# Shaping a nanobody against a Klenkia STAS domain

A methionine on a target helix, flexible and greasy, lies among several side chains of the starting nanobody. The target is a STAS domain-containing protein from Klenkia, possibly just one domain of it.

Target sequence: MDDDDLPDLDAITSGSITVDGSTLVLAGDVDFALVNAWERSAQAVGDVERIDAERVTFMGSAGITLVIKIARAAEPRTVELVHPSRPALRPLQAMGVDKLLRVTP

Starting nanobody: QVQLQESGGGLVQAGGSLRLSCAASGSISGFIMIGWYRQAPGKLRELVAAILSDGYANYADSVKGRFTISRDNAKNTVYLQMNSLKAEDTAVYYCNAYTSRSGKPDEYWGQGTQVTVSS

Backbone model:
């Protein structure tokens, strides 16, 4: 049985934002709904040193904004963007985000 | 297929103001971001300002406090208000729109509009 016609609750969120130590891990579709839920959860991001975007499949405008906010909140410390997937890196570079953080392939 | 058309460039005295417009042939509400780049003679093209679909704006340090980007989704138009213009703002200004569709980012550029700031 295939649930392609109707999403279940698990299929509604096709991406994730998680904290692993000082690393913020982004995966899947980083869209408005995901970012909005993350920000409403009031999770602390003050100690973020790295953003891992290896498994990002889509980076929407809300995801780009979140990355920028994290980078600016860390100043004067520079956040690393580690192993960014192509869907994550291309829009961040087009927004000029590489001047705000260090990209580590 | 989206086409971008800049307007509003021209000659202006230092300290003056100009407002650039970037009109899109299709809806801009679907783009991740729209922005302005500029290129002066002998220099690389550089970001000036960009605005995301949620309204968040980012500016180059050299223009912060002087330039303001805004969008009007109903008119499919993005504006760059340039105040307190300086000679170093002289450049061709390009509108750029960016979308990241499944597996492939799409990027569109306008033809550019000349801004010349005289002393």
């Amino acid at each position: 049985m295939d649930d392609d016609d109707l999403p279940d609750l698990d299929a509604i969120t096709s991406g994730s934002i998680t904290v692993d130590g000082s690393t913020l891990v982004l995966a899947g579709d980083v869209d408005f709904a995901l970012v909005n839920a993350w920000e409403r959860s009031a999770q602390a991001v003050g100690d973020v040193e790295r953003i891992d975007a290896e498994r990002v499949t889509f980076m929407g405008s809300a995801g780009i904004t979140l990355v920028i906010k994290i980078a600016r909140a860390a100043e004067p410390r520079t956040v690393e963007l580690v192993h960014p997937s192509r869907p994550a890196l291309r829009p961040l570079q087009a927004m000029g985000v590489d001047k705000l953080l260090r990209v580590t392939p | 297929q989206v086409q971008l058309q800049e307007s509003g460039g021209g000659l202006v005295q230092a300290g003056g103001s100009l407002r650039l417009s970037c009109a899109a042939s299709g809806s801009i509400s679907g783009f991740i971001m729209i922005g302005w780049y500029r290129q002066a003679p002998g220099k690389l093209r550089e970001l000036v300002a960009a605005i995301l679909s949620d309204g968040y704006a980012n500016y180059a340090d050299s223009v912060k406090g002087r330039f303001t980007i805004s969008r009007d989704n109903a008119k499919n138009t993005v504006y760059l208000q340039m105040n307190s213009l300086k000679a170093e703002d002289t450049a061709v200004y390009y509108c750029n729109a960016y979308t990241s569709r499944s597996g492939k980012p799409d990027e569109y550029w306008g033809q550019g509009t000349q801004v010349t700031v005289s002393s």

That methionine is Met95. Numbering is sequential along each chain, with no antibody scheme. Every mutation is in the nanobody, and each mutant is compared with the parent, the best design so far. Plausible as they may seem, all structures and binding effects here are computed, not measured.

## Ile32→Asn, Met33→Arg, Tyr98→Ile, Pro105→Tyr

Ile32 touches target Ser61, Met33 covers Pro91, Ala94 and Met95, and Tyr98 rests on Arg90 and Pro91. Pro105 has no steady partner. Does this surface welcome more polarity?

Result: Predicted affinity falls, and no reliable pose emerges. Arginine may suit Met33's nonpolar patch poorly.

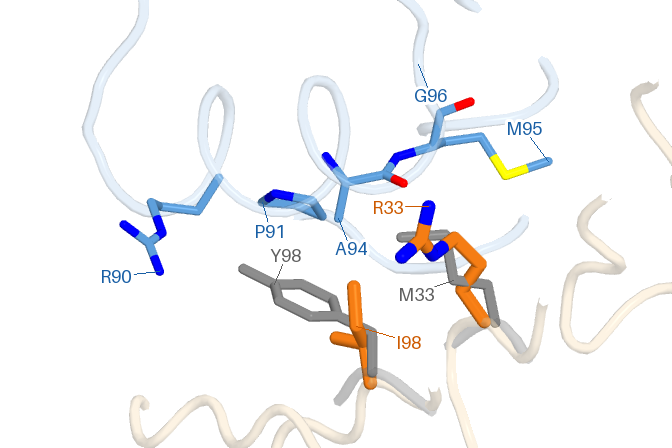
Met33→Arg and Tyr98→Ile with target Arg90, Pro91 and Met95; old side chains are gray, new ones orange and target residues blue. Only one of the repeated predictions is pictured each time, with dashes for its possible hydrogen bonds; the text follows the consensus of the predictions, so the two can differ.

## Ile32→Asn, Met33→Ile, Asn58→Val

Ile32 meets target Ser61, while Met33 and Asn58 both touch Met95. Would branched hydrocarbons serve that methionine better?

Result: The mutant is less likely to bind, by the model, and its placement is uncertain. Shorter reach at 33 or lost packing at 32 could be responsible.

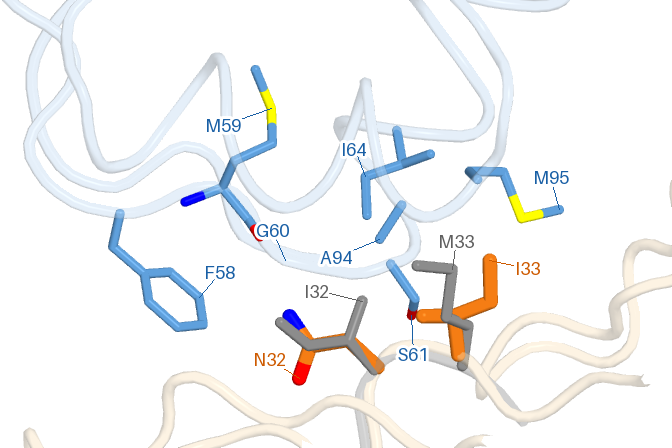
Met33→Ile and Ile32→Asn with target Phe58, Ser61 and Met95.

## Ala50→Glu, Asn58→Gln, Glu107→Gln

Ala50 grazes target Met95, Asn58 lies against it, and Glu107 has no regular contact. Can longer polar side chains fit here?

Result: Predicted affinity decreases, with no dependable pose. Burying a charge beside methionine is one plausible cost.

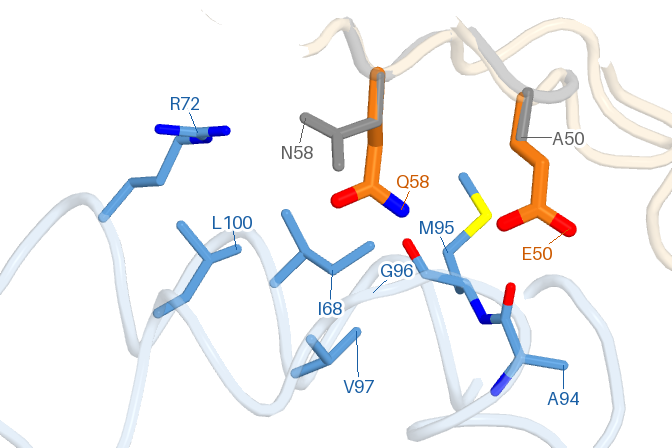
Asn58→Gln and Ala50→Glu with target Ala94, Met95 and Gly96.

## Ala50→Val

Ala50 only just reaches target Met95. Will a little nonpolar bulk improve the fit?

Result: The mutant is predicted to bind more weakly and finds no convincing pose. Since valine adds no charge, space may be the limit.

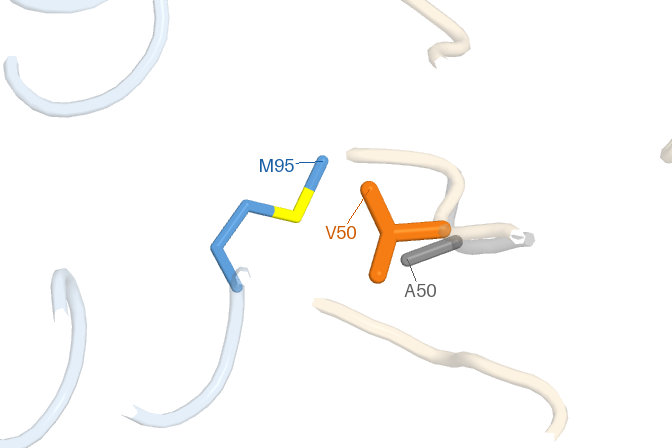
Ala50→Val with target Met95.

## Tyr98→Phe

Tyr98, in CDR3, leans on target Arg90 and Pro91. Is the ring alone enough?

Result: Predicted affinity falls, and the model cannot place the nanobody reliably. The hydroxyl appears to matter, though the contacts do not show why.

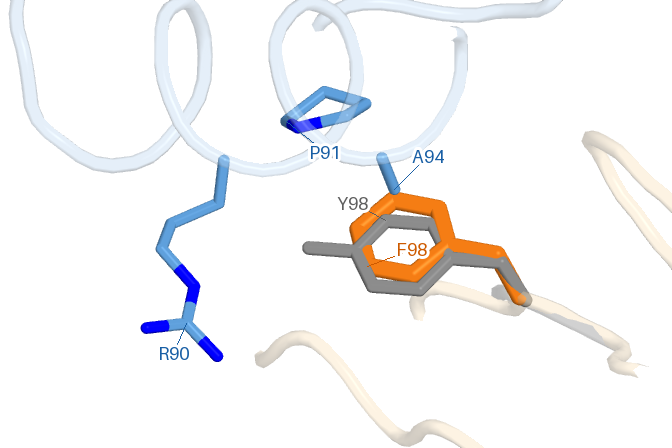
Tyr98→Phe with target Arg90, Pro91 and Ala94.

## Met33→Trp, Ala50→Met, Leu52→Thr, Tyr98→Phe

Met33, Leu52 and, marginally, Ala50 surround target Met95. Leu52 also touches Ser61 and Ile64, and Tyr98 meets Arg90 and Pro91. Can this core be repacked?

Result: By the model, binding is less likely, and the pose is unresolved. Crowding may compound the loss of the hydroxyl.

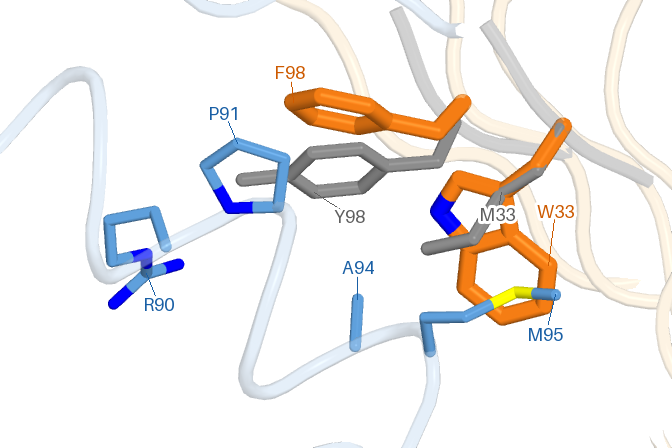
Tyr98→Phe and Met33→Trp with target Arg90, Pro91 and Met95.

## Asp54→Tyr

Asp54, in CDR2, brushes target Ser61 and Thr65. Could a ring make more of that contact?

Result: Predicted affinity decreases, and no pose is trustworthy. A small polar residue may suit these hydroxyl-bearing neighbours better.

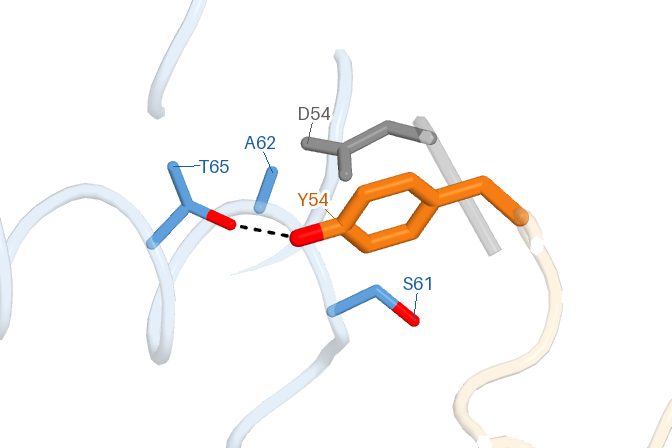
Asp54→Tyr with target Ser61, Ala62 and Thr65.

## Gly30→Ser, Ser53→Asp, Glu107→Asp

Ser53 hydrogen-bonds to target Ser61, while Gly30 and Glu107 lack steady partners. What do these small changes do?

Result: Predicted affinity rises sharply, and this mutant becomes the parent. Asp107 forms salt bridges with target Arg86 and Arg90, Asp53 keeps the Ser61 bond, and Ser30 stays free. Elsewhere, binder Arg101 pairs with Asp29, Ser100 meets Pro87, and Asp54 settles against Ser61. The charge pairs probably help, although no mutation is tested alone.

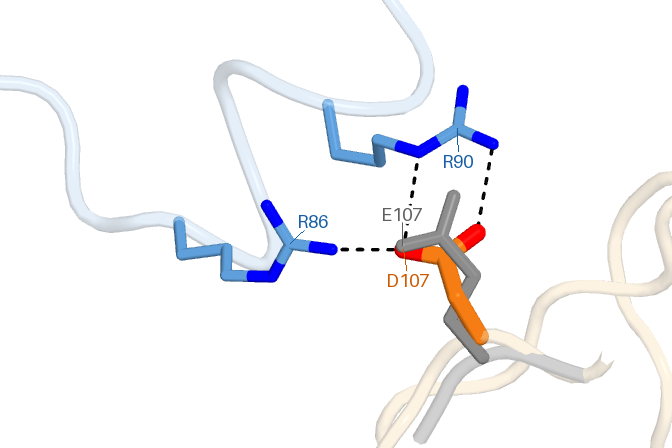
Glu107→Asp with target Arg86 and Arg90.

## Met33→Ser, Asp54→Asn, Tyr98→Ala, Ser100→Ile

Met33 and Tyr98 cover the target helix around Pro91. Asp54 now hydrogen-bonds to Ser61, and Ser100 to the Thr57 backbone. Can the new parent spare these side chains?

Result: The mutant is predicted to bind far more weakly, with no reliable pose. It probably sacrifices both packing and hydrogen bonding.

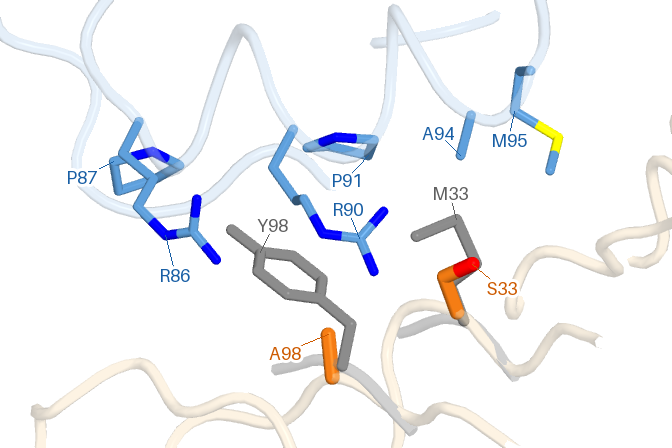
Met33→Ser and Tyr98→Ala with target Arg90, Pro91 and Met95.

## Thr99→Asp

Thr99 makes no lasting target contact. Is it free to change?

Result: Predicted affinity falls steeply. Asp99 finds no partner and the pose shifts, separating binder Ile32 from Phe58, Tyr37 from Arg90 and Leu47 from Ala94. The effect seems indirect, perhaps through CDR3's shape.

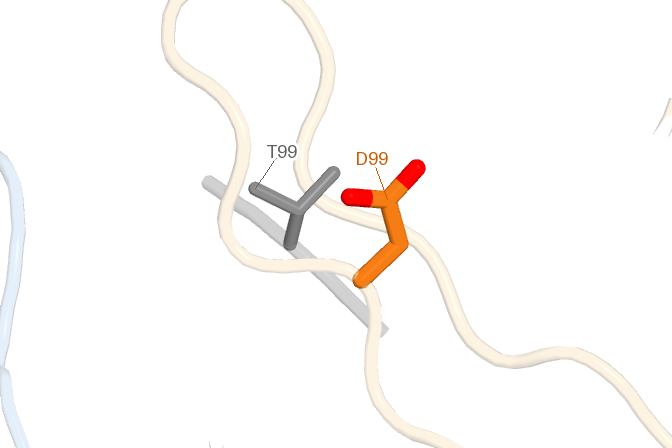
Thr99→Asp, with no target residue close enough to draw.

## Ile32→Leu, Thr99→Asp, Pro105→Thr, Asp106→Tyr

Ile32 now touches target Phe58, and Asp106 forms a salt bridge with Arg86. Thr99 and Pro105 have no steady contacts. How does Asp99 fare in this company?

Result: Predicted affinity increases, and all four mutations pass to the new parent. Leu32 spans target Phe58, Gly60 and Pro91. Tyr106 lies along Asp5, Leu6 and Pro7, hydrogen-bonding to the Leu6 backbone. Asp99 touches Pro7, Thr105 remains free, and binder Gln1 and Val2 also reach this N-terminal stretch.

The added surface apparently outweighs the losses, which include the salt bridges of binder positions 101 and 106. A mutation that hurts alone can belong to a favorable combination.

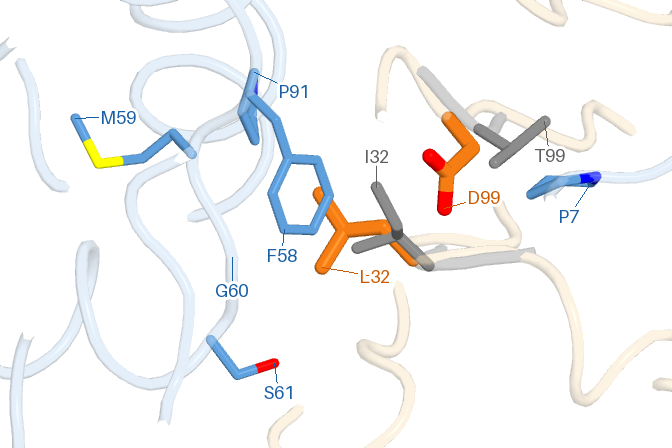
Ile32→Leu and Thr99→Asp with target Pro7, Phe58, Gly60 and Pro91.

## Tyr98→Phe in the current parent

Tyr98 now rests on target Arg90 without Pro91. Is its hydroxyl dispensable here?

Result: The mutant is much less likely to bind, by the model. It docks differently, with Phe98 against target Ser61, Ile64 and Met95. Without its polar tip, the ring may prefer a greasier patch.

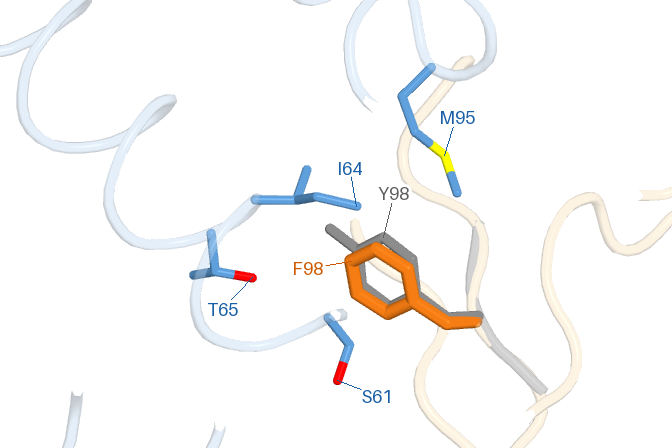
Tyr98→Phe with target Ser61, Ile64 and Met95.

## Phe31→Leu, Leu52→His, Asn96→Asp, Arg101→Phe

Phe31 touches target Leu6 and Pro7, and Leu52 meets Ser61, Ile64 and Met95. Asn96 hydrogen-bonds to Arg90, while Arg101 lies on Pro7, Leu9 and Phe58. Would an acid near Arg90 pay for the other exchanges?

Result: Predicted affinity decreases greatly, leaving no credible pose. Polar histidine beside Ile64 and Met95 is one suspect among four.

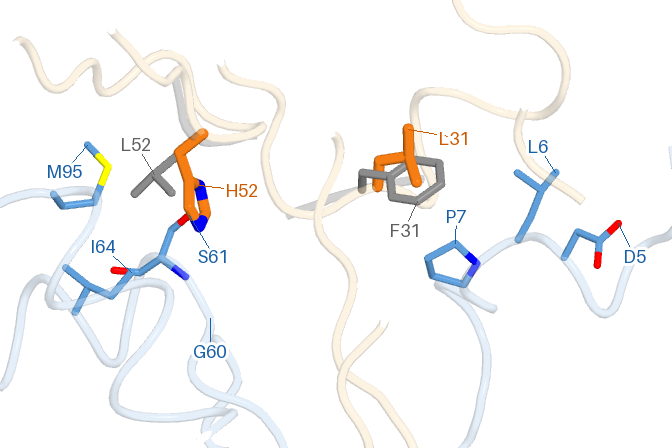
Leu52→His and Phe31→Leu with target Leu6, Pro7, Ile64 and Met95.

## Ser27→Gly, Leu52→Tyr, Asp54→Ser, Tyr106→Arg

Ser27 skims target Leu6, Leu52 sits against Ile64 and Met95, Asp54 touches Ser61, and Tyr106 follows Asp5 through Pro7. Does the acidic N-terminus favor arginine?

Result: The mutant is predicted to bind much more weakly, and its pose is uncertain. Charge may not replace the ring's packing, or Tyr52 may be too bulky.

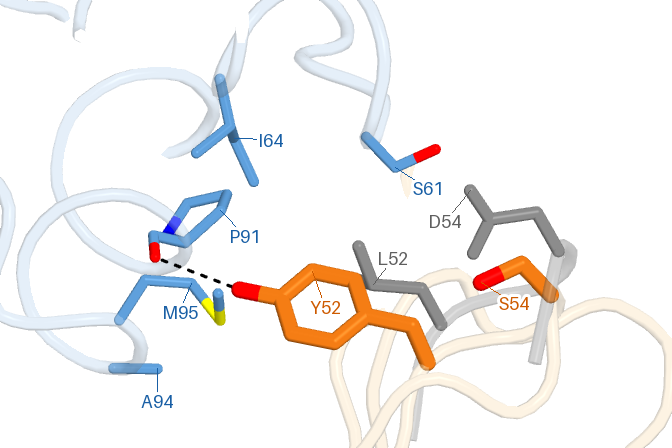
Leu52→Tyr and Asp54→Ser with target Ser61, Ile64 and Met95.

## Tyr56→Ser

Tyr56 now lies against target Met95. Will a smaller hydroxyl-bearing residue do?

Result: Predicted affinity falls a long way. Ser56 has no steady contact, and the nanobody sits differently. Aromatic rings pair well with methionine, and this one probably anchors CDR2.

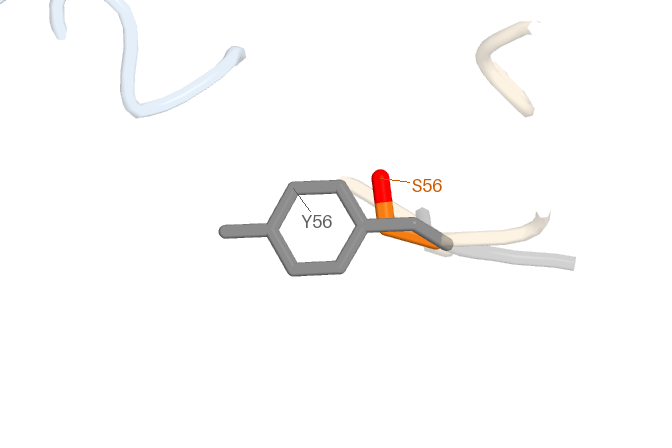
Tyr56→Ser, with no target residue within drawing range.

## Leu32→Ile, Leu52→Arg, Asp53→Phe, Tyr106→Ile

Leu32 covers target Phe58, Gly60 and Pro91, and Leu52 touches Ile64 and Met95. Asp53 bonds to Ser61, and Tyr106 holds the N-terminal stretch. Can polar and nonpolar roles trade places in CDR2?

Result: Binding becomes far less likely, by the model, with no settled pose. Arg52 would bring charge to a greasy patch, and Phe53 cannot supply a side-chain hydrogen bond.

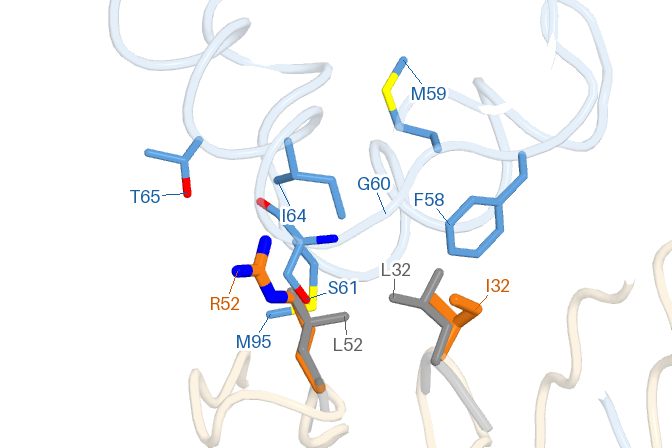
Leu52→Arg and Leu32→Ile with target Phe58, Ser61, Ile64 and Met95.

## Ser102→Gly

Ser102 makes only glancing contact with target Ala11 and Asp29. What happens without its side chain?

Result: Predicted affinity rises, and the mutation is kept. The Gly102 backbone hydrogen-bonds to Asp29, perhaps because glycine lets the loop bend closer.

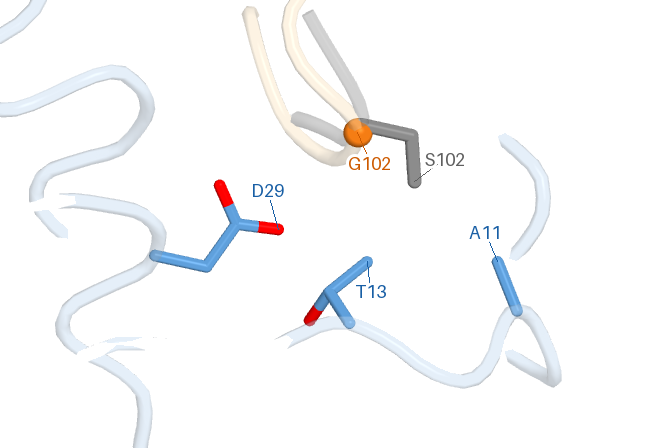
Ser102→Gly with target Ala11, Thr13 and Asp29.

## What this target wants

This last mutant is the best overall, with a confidently modelled interface and much higher predicted affinity than the start. It carries Gly30→Ser, Ile32→Leu, Ser53→Asp, Thr99→Asp, Ser102→Gly, Pro105→Thr, Asp106→Tyr and Glu107→Asp.

Final nanobody: QVQLQESGGGLVQAGGSLRLSCAASGSISSFLMIGWYRQAPGKLRELVAAILDDGYANYADSVKGRFTISRDNAKNTVYLQMNSLKAEDTAVYYCNAYDSRGGKTYDYWGQGTQVTVSS

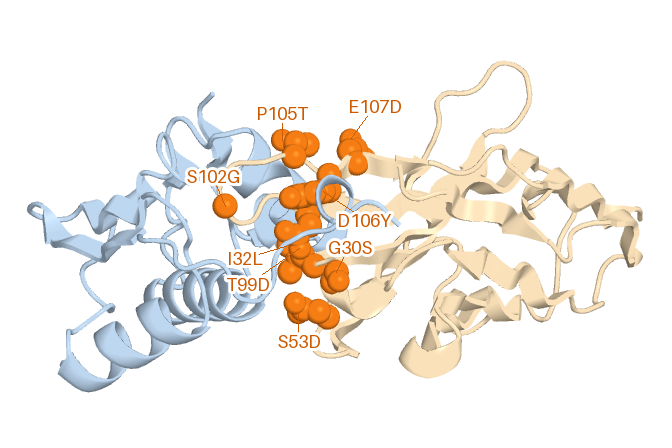
The final complex, with the target pale blue, the nanobody pale orange and changed side chains as orange spheres.

The predictions favor nonpolar cover for target Phe58, Ile64, Pro91, Ala94 and Met95, supplied by binder Leu32, Met33, Leu52 and Tyr56. Around it they favor matched polar groups: Asp53 at target Ser61, Asp107 between Arg86 and Arg90, and Asn96 and Tyr98 beside Arg90. The rings of binder Phe31 and Tyr106 engage target Leu6 and Pro7, while flexible Gly102 reaches Asp29. Many of these preferences rest on grouped mutations.

Single mutations give the clearest predicted warnings: avoid added bulk at binder positions 50 and 54, the loss of Tyr56's ring or Tyr98's hydroxyl, and Asp99 without its accompanying changes.